Designing a minibinder against a bacterial YbaK-like protein

The target was a bacterial YbaK/aminoacyl-tRNA synthetase-associated domain-containing protein.

Target sequence: MVYPTVIEMLEQSGAAFHIHDHVPVTTMDEATAKVPHLTHDLIKTVVFRIRHADWILAAVKGGDRIHYKKLAAALAVKRTDLRSIAPDQVESGLGFEVGGVGPFPVRSDIRIVFDEALRHAGTVFCGSGKNTQTVEIKMADLMALSGGRVYPITKPGR

Starting binder sequence: GEKEIQKVYERFEDLIVELTKDEDKGIDEEDIFHLQMAVIKILRGKELTKEEYEILKRLAGIMYAKVLSFLQFAIRVVKRVRARQ

This is the structural model for those sequences.
Amino acid sequence: MVYPTVIEMLEQSGAAFHIHDHVPVTTMDEATAKVPHLTHDLIKTVVFRIRHADWILAAVKGGDRIHYKKLAAALAVKRTDLRSIAPDQVESGLGFEVGGVGPFPVRSDIRIVFDEALRHAGTVFCGSGKNTQTVEIKMADLMALSGGRVYPITKPGR
Amino acid sequence: GEKEIQKVYERFEDLIVELTKDEDKGIDEEDIFHLQMAVIKILRGKELTKEEYEILKRLAGIMYAKVLSFLQFAIRVVKRVRARQ
Repeated sequence: MVYPTVIEMLEQSGAAFHIHDHVPVTTMDEATAKVPHLTHDLIKTVVFRIRHADWILAAVKGGDRIHYKKLAAALAVKRTDLRSIAPDQVESGLGFEVGGVGPFPVRSDIRIVFDEALRHAGTVFCGSGKNTQTVEIKMADLMALSGGRVYPITKPGR
Repeated sequence: GEKEIQKVYERFEDLIVELTKDEDKGIDEEDIFHLQMAVIKILRGKELTKEEYEILKRLAGIMYAKVLSFLQFAIRVVKRVRARQ
């Protein structure tokens, strides 16, 4: 089965979006240094896998930290079954480049979760699958496109 | 071979679970990312950056025995795999 690319999903959705091309970046610090104009309202997407089962894309505000037990509870799994996946395995399994992960269901076995704090966000920036391209889109459209569900999955304030 | 390297990834996933079990303390996603990139470099025989080395030292200071045990295991696997080539 051939899965649609991130760009194909965006085009097919009918949502307004913009693709920002840039030099390769892989970290938030690198993005701030090299492409600071794309880092306000940047969301980060962290990849997990349920042990021997679904891929999980957890999207949170770029400055927030994931609460792993809350995420496991939102997914109705044991914390020990929620596995953090190394970037090279993410690339081979999902096709997302290091630094390019976005909350897009590029496979049928992906579950997407958005943090509650994103519920009322306006326009956001997120990964495109490539570390040289950033997607600008309304959060509401991104949530609708992705089919992801909203849960409180971040730690209390830093 | 490949099965031995896959075991390293599985034990690494176990390590991350241990490092993150105390939600009020421990490491965040940025720390985990740097640790993951360092481990990938070790598995590929590549040099670590100064920043990656300092992250490993800090994580080793927090959970020293577990991080050290895993790194020793990963290095032994790489040496064994390379010796067979």

Every structure and every verdict on binding here came from computation, with nothing measured in the lab.

1. E13->D + D14->E + V17->N was predicted to bind far more weakly than the starting design, which remained the parent (the best design so far). In the binder's first helix, E13 and D14 had formed salt bridges with target R83, while V17 rested against target T80. The substitutions broke both bridges, and the polar N17 only grazed the target. The acids kept their charge, so their reach may have mattered, though the lost valine packing could also have contributed.

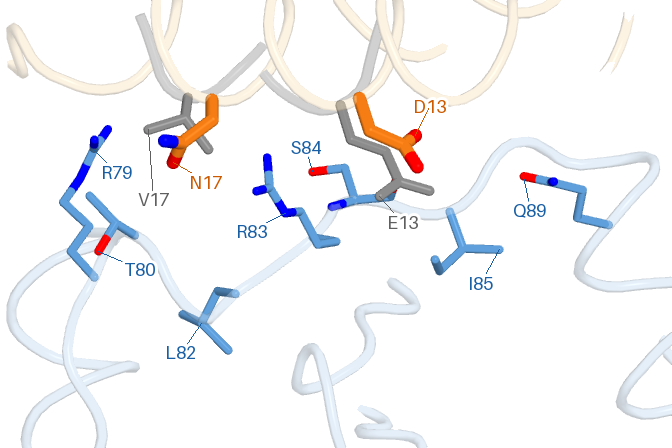
V17->N and E13->D near target T80, R83 and S84, with old side chains in gray, new ones in orange and target residues in blue. These views use one predicted model apiece and draw its polar contacts as dashes; a bond that most other predictions lack is treated as absent in the text.

2. Y9->R + G26->D + E29->D gave a predicted gain and became the parent. In the first helix, R9 replaced tyrosine's hydrogen bond to target D88 with a salt bridge, while D26 in the loop found no lasting partner. In the second helix, the shorter D29 kept the bridge to target K44 and the hydrogen bond to the target's I66 backbone, and binder E30 now paired with K44 too. Better charge pairing was a plausible cause, although no substitution was tested alone.

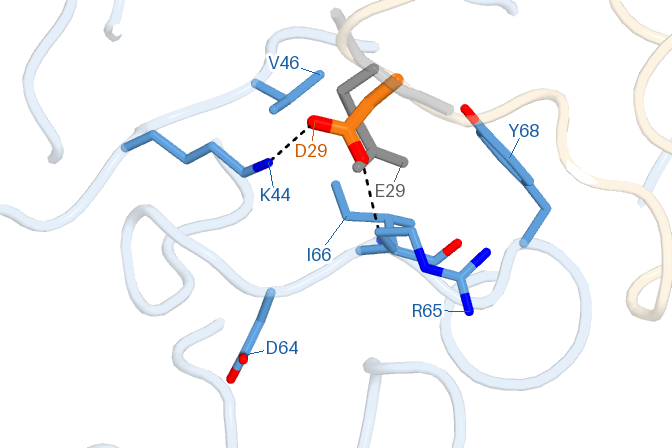
E29->D beside target K44, V46, I66 and Y68.

3. With E23->N + K25->E + Q36->F, predicted affinity decreased sharply. Binder E23 had tied the loop to the backbone of target Y68 and K69, and Q36 had tied the second helix to the backbone of target I85. The binder now adopted a different pose, in which N23 and E25 made backbone hydrogen bonds to target K69. F36, whose side chain cannot replace glutamine's hydrogen bond, had no stable contact.

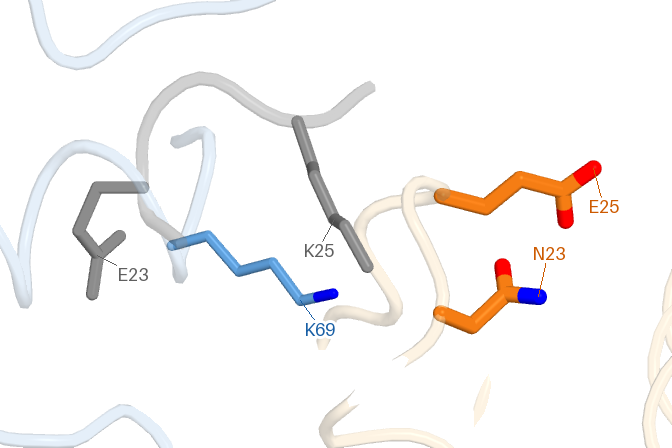
E23->N and K25->E near target K69, with the old binder laid onto the new pose.

4. D28->Y + D29->W + I40->Y ranked lower than the parent. W29 gave up the aspartate's contacts with target K44, V46, I66 and Y68, and Y28 in the loop no longer leaned on target R65. Y40 reached target E91 from the second helix, but the pose shifted and binder F33 left target P87 and V98. The larger rings may have been hard to fit into the original arrangement.

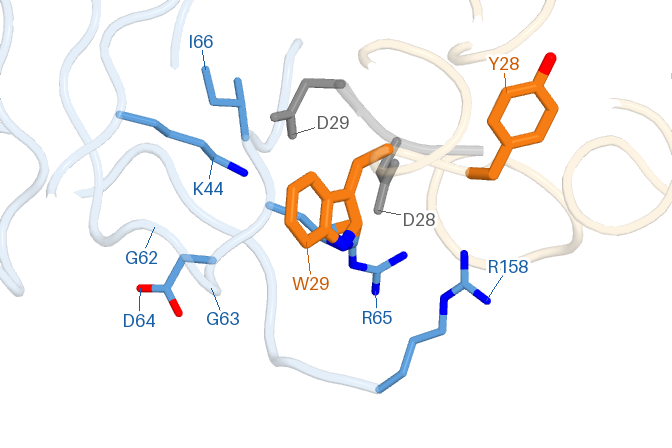
D29->W and D28->Y among target K44, R65, I66 and R158.

5. K21->Y + K25->L was predicted to be harmful. Both lysines had only brushed the target. At the end of the first helix, Y21 settled against target K69 and R79 and made a backbone hydrogen bond to K69, while L25 in the loop stayed at the fringe, near target K155. These added contacts did not explain the loss.

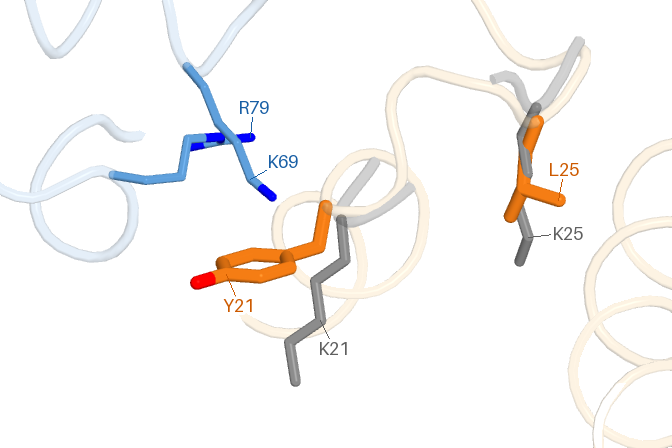
K21->Y and K25->L with target K69 and R79.

6. A large predicted loss followed E13->Q + E23->F + E30->Q.

Q13 still lay against target R83 and gained a hydrogen bond to the target's S84 backbone, but it could not form a salt bridge. F23 lost the loop's hydrogen bonds to target Y68 and K69, and Q30 let go of target K44. Removing acids that faced such a basic surface probably cost more than a new bridge from binder D24 to target K155 returned.

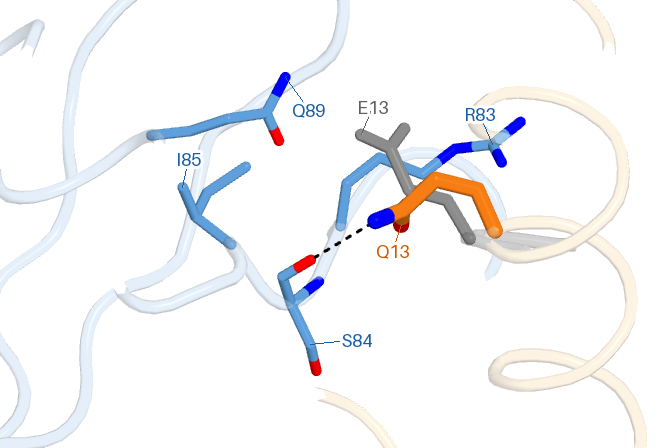
E13->Q next to target R83 and S84.

7. I5->L + K7->E was predicted to be harmless, but offered no gain and was not kept. Neither first-helix position engaged the target before or after, which probably explained why even a charge reversal made no clear difference.

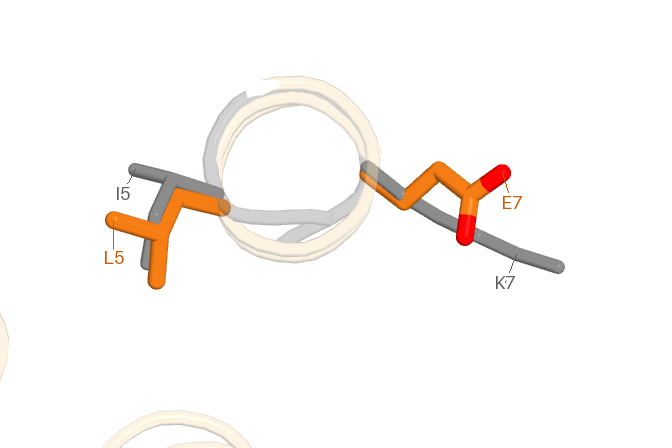
I5->L and K7->E, with no target residue close enough to be drawn.

8. E13->D + K21->T + E23->Y was predicted to bind more weakly. As in step 1, the shorter D13 failed to keep the salt bridge with target R83. Y23 lost the glutamate's hold on target H67, Y68 and K69, and T21 merely skimmed target R79. Either missing acid contact could have accounted for the decline.

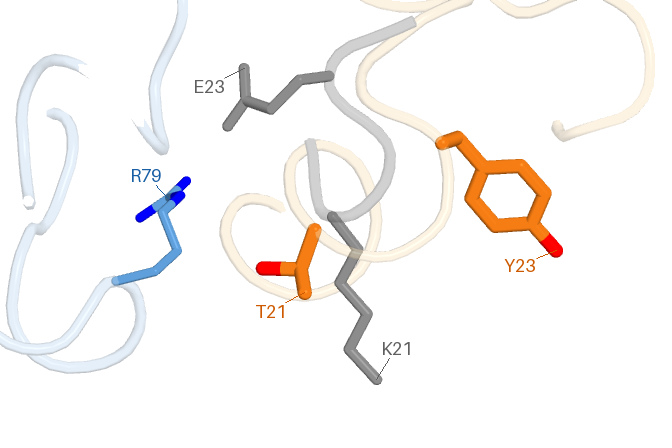
E23->Y and K21->T near target R79, with the old binder laid onto the new pose.

9. E10->R + I27->M + R44->A ranked far lower. The replaced residues had made little or no contact, and M27 in the loop even added a backbone hydrogen bond to target Y68. However, binder E13 lost both its packing and its salt bridge with target R83. One possibility was that R10, a helical turn from E13, disturbed that pairing by bringing a positive charge close.

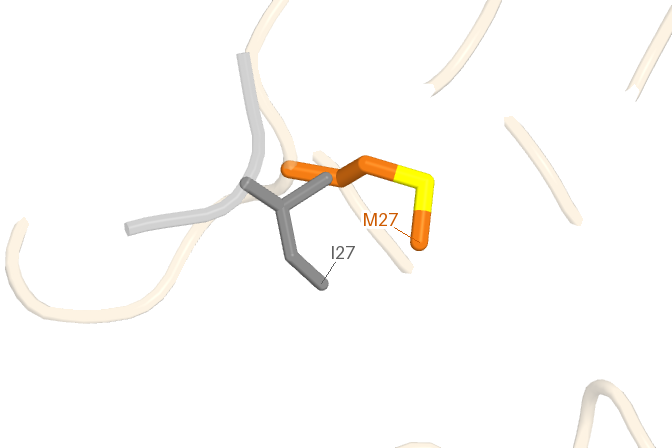
I27->M, with no target residue near enough to appear.

10. For K21->Y + A60->F, predicted affinity increased, and this design became the parent. Y21 again went beyond lysine's glancing contact, lying against target K69 and R79, whose long side chains suit an aromatic ring. Binder V17 also reached R79, and binder D26 gained a salt bridge with target R65. Position 60, in the third helix, had no steady contact before or after. Since Y21 had also appeared in the loss at step 5, its companion substitutions seemed to matter, in a way the contacts did not reveal.

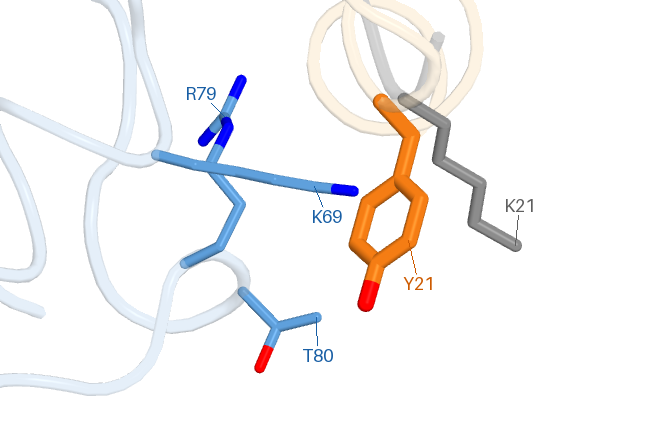
K21->Y alongside target K69, R79 and T80.

11. E10->L + E30->R + Q36->K was predicted to be very harmful. The binder could not be placed reliably, so its new contacts were unknown. In the parent, E10 had been marginal, E30 had paired with target K44, and Q36 had hydrogen-bonded to the target's I85 backbone. An arginine facing K44 could have turned attraction into repulsion, though this step did not isolate that effect.

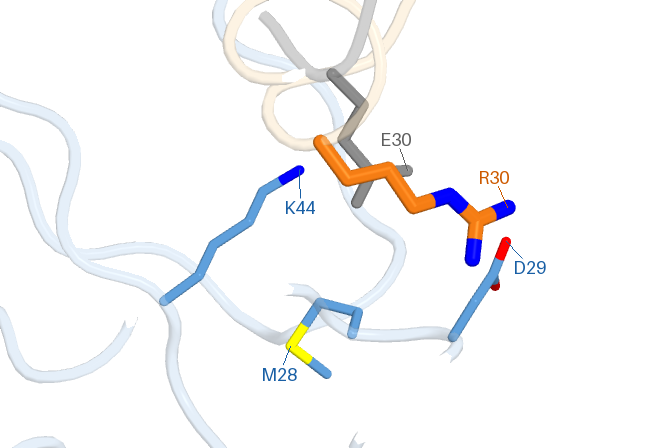
E30->R near target M28, D29 and K44, with the variant laid onto the earlier design's pose.

12. E13->L + D26->S left predicted affinity about the same, and the parent stayed. L13 kept the packing against target R83 without the salt bridge, and S26 dropped the bridges to target R65 and R158. Binder E10 took up a bridge with R83, which may have compensated. Neither replaced acid appeared indispensable in this setting.

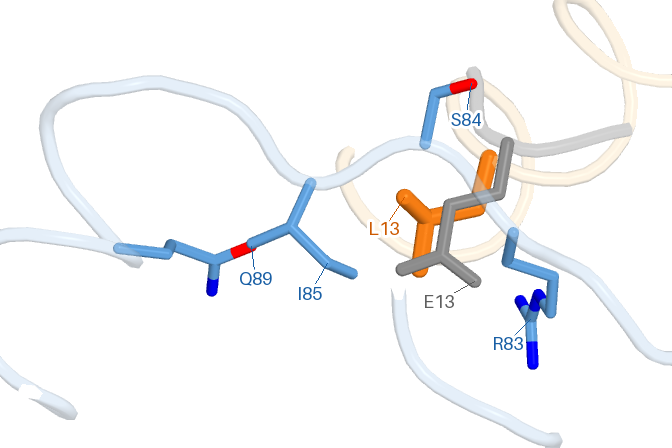
E13->L beside target R83 and S84.

13. R9->E + Y21->G + M37->A produced a large predicted loss. E9 hydrogen-bonded to target Q89, but put a negative charge beside target D88, where arginine had formed a salt bridge. G21 lost the packing against target K69 and R79, and A37 in the second helix no longer reached target P87. Repulsion and reduced packing were both plausible causes.

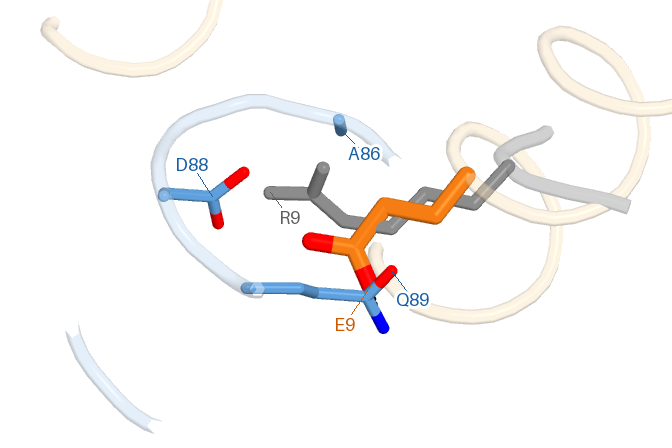
R9->E facing target A86, D88 and Q89.

14. R9->Y + Y21->F + E23->D ranked about level with the parent and was not carried forward. Y9 traded the salt bridge with target D88 for a hydrogen bond and packing. F21 reproduced tyrosine's contacts, suggesting that the hydroxyl was unnecessary, and D23 preserved the hydrogen bonds to the backbone of target Y68 and K69. Each replacement seemed to cover much the same role as its predecessor.

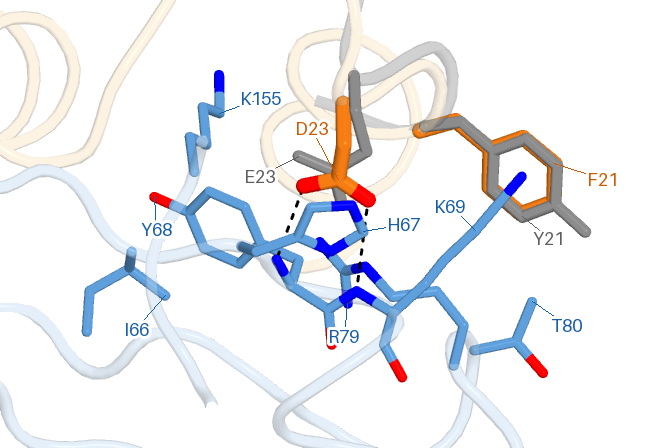
E23->D and Y21->F with target H67, Y68, K69 and R79.

15. Y21->W + E23->L + D26->E was predicted to be harmless, leaving the parent in place. W21 kept tyrosine's contacts and extended to target T80. L23 touched target H67 but lost the glutamate's hydrogen bonds and its bridge to target K155, while E26 lost the bridges to target R65 and R158. The larger ring may have offset these losses, or the loop's polar contacts may have been worth less than they looked.

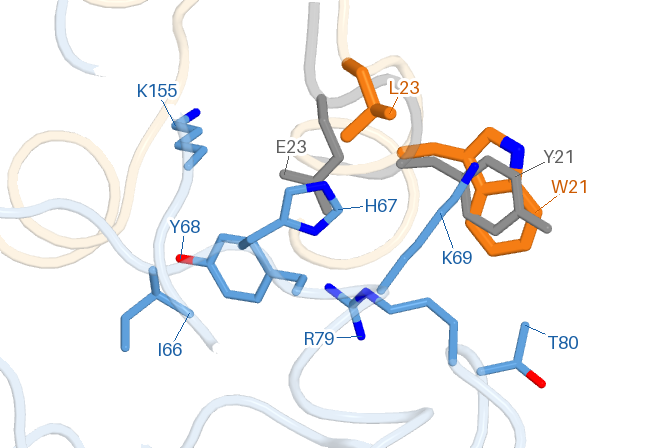
E23->L and Y21->W among target H67, K69, R79, T80 and K155.

16. Y21->D + E30->D brought no clear predicted change and was set aside. D30 maintained the salt bridge with target K44, so either acid seemed to serve there. D21 gave up the ring's packing, and binder E23 exchanged its hydrogen bonds to the target backbone for one to target H67. An aromatic residue at binder position 21 therefore appeared optional.

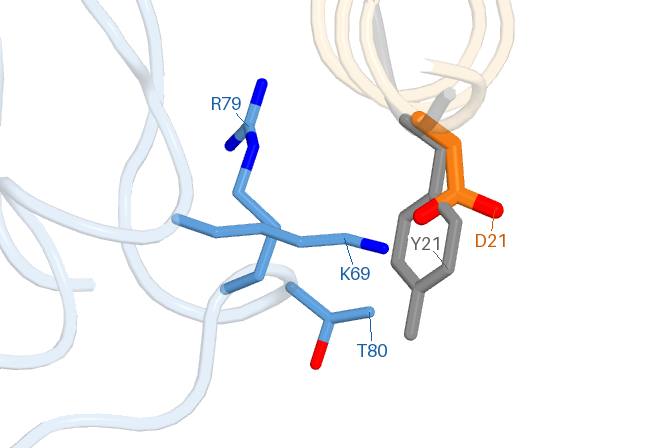
Y21->D near target K69, R79 and T80.

17. With E13->I + D26->M + I40->L, predicted affinity decreased. I13 and M26 rested against target R83 and R158 respectively, without the former salt bridges. L40 kept contact with target D88 but lost P87, and binder Q36 slipped off target A86. Because step 12 had tolerated removing the same acids, poorer packing by the second helix was a reasonable suspect, although no substitute bridge to R83 appeared this time.

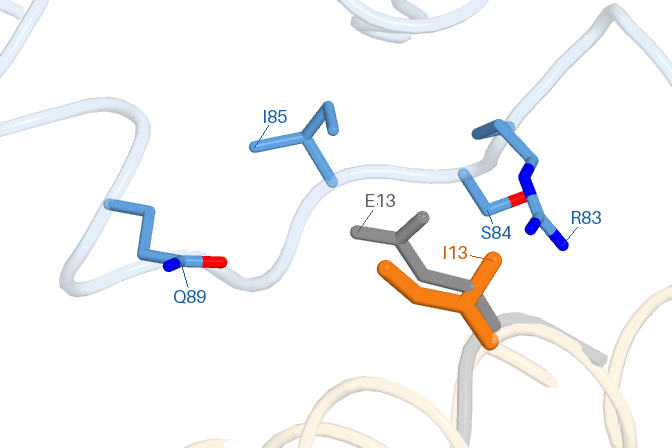
E13->I next to target R83 and S84.

18. E13->T + E23->Y + I40->R was predicted to bind much more weakly. T13 held target R83 by a hydrogen bond in place of a salt bridge, and Y23 again found no stable partner. R40 paired with target E91, but binder F33 lost target P87 and binder Q36 lost target A86. As in step 4, reaching E91 did not appear to make up for disruption elsewhere.

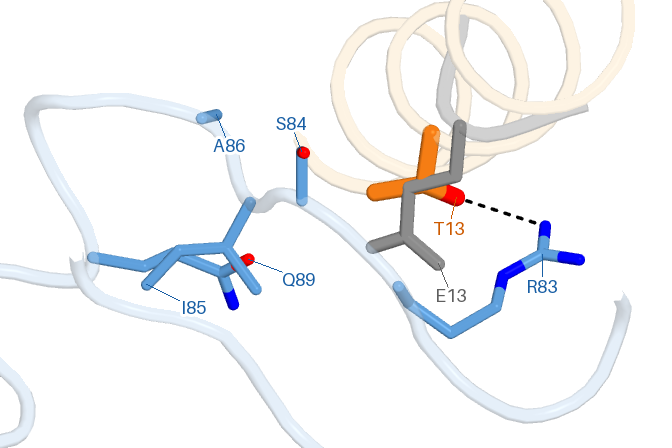
E13->T with target R83, S84 and A86.

The best design overall came from step 10. It carried Y9->R + K21->Y + G26->D + E29->D + A60->F, ranked far higher than the start, and had a confidently predicted interface.

Final binder sequence: GEKEIQKVRERFEDLIVELTYDEDKDIDDEDIFHLQMAVIKILRGKELTKEEYEILKRLFGIMYAKVLSFLQFAIRVVKRVRARQ

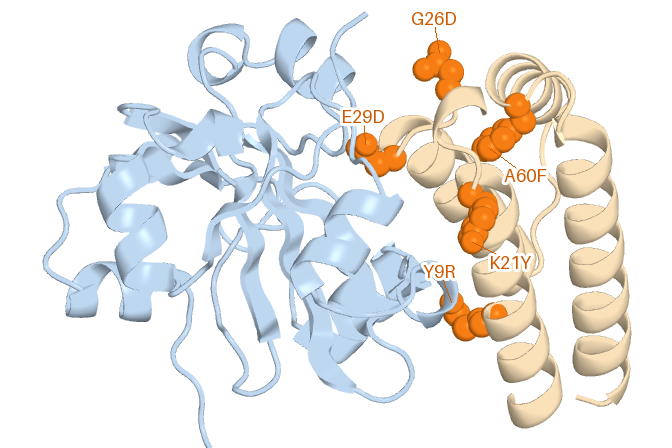
The final complex, with the target in pale blue, the binder in pale orange and the side chains that differ from the start as orange spheres.

The predictions favored a binder that met this target's basic residues with well-placed acids. Binder D29 and E30 paired with target K44, and aspartate also served at position 30. Binder E13 and D14 paired with target R83. Aspartate at 13 appeared too short, while leucine was tolerated when binder E10 supplied a bridge. Opposite the acidic target D88, the preference reversed, and binder position 9 suited arginine or tyrosine.

The favored packing centered on target P87, which was met by binder F33, Q36, M37 and I40, with Q36 also hydrogen-bonding to the target backbone. Every variant that changed position 36, 37 or 40 ranked lower, though always with other substitutions present. Along the first helix, binder I16, V17, T20 and Y21 covered target S84, T80, R79, Y68 and K69. Binder positions 21 and 26 accepted varied side chains, and position 23 accepted either acid or, in one combination, leucine.

Because the substitutions came in groups, the warnings remained inferences. The predictions disfavored an acid at binder position 9, arginine at 10, aromatic rings at 23 or 29, and loss of the negative charge at 30. Above all, they favored keeping acids within reach of target K44 and R83 while leaving the packing around target P87 intact.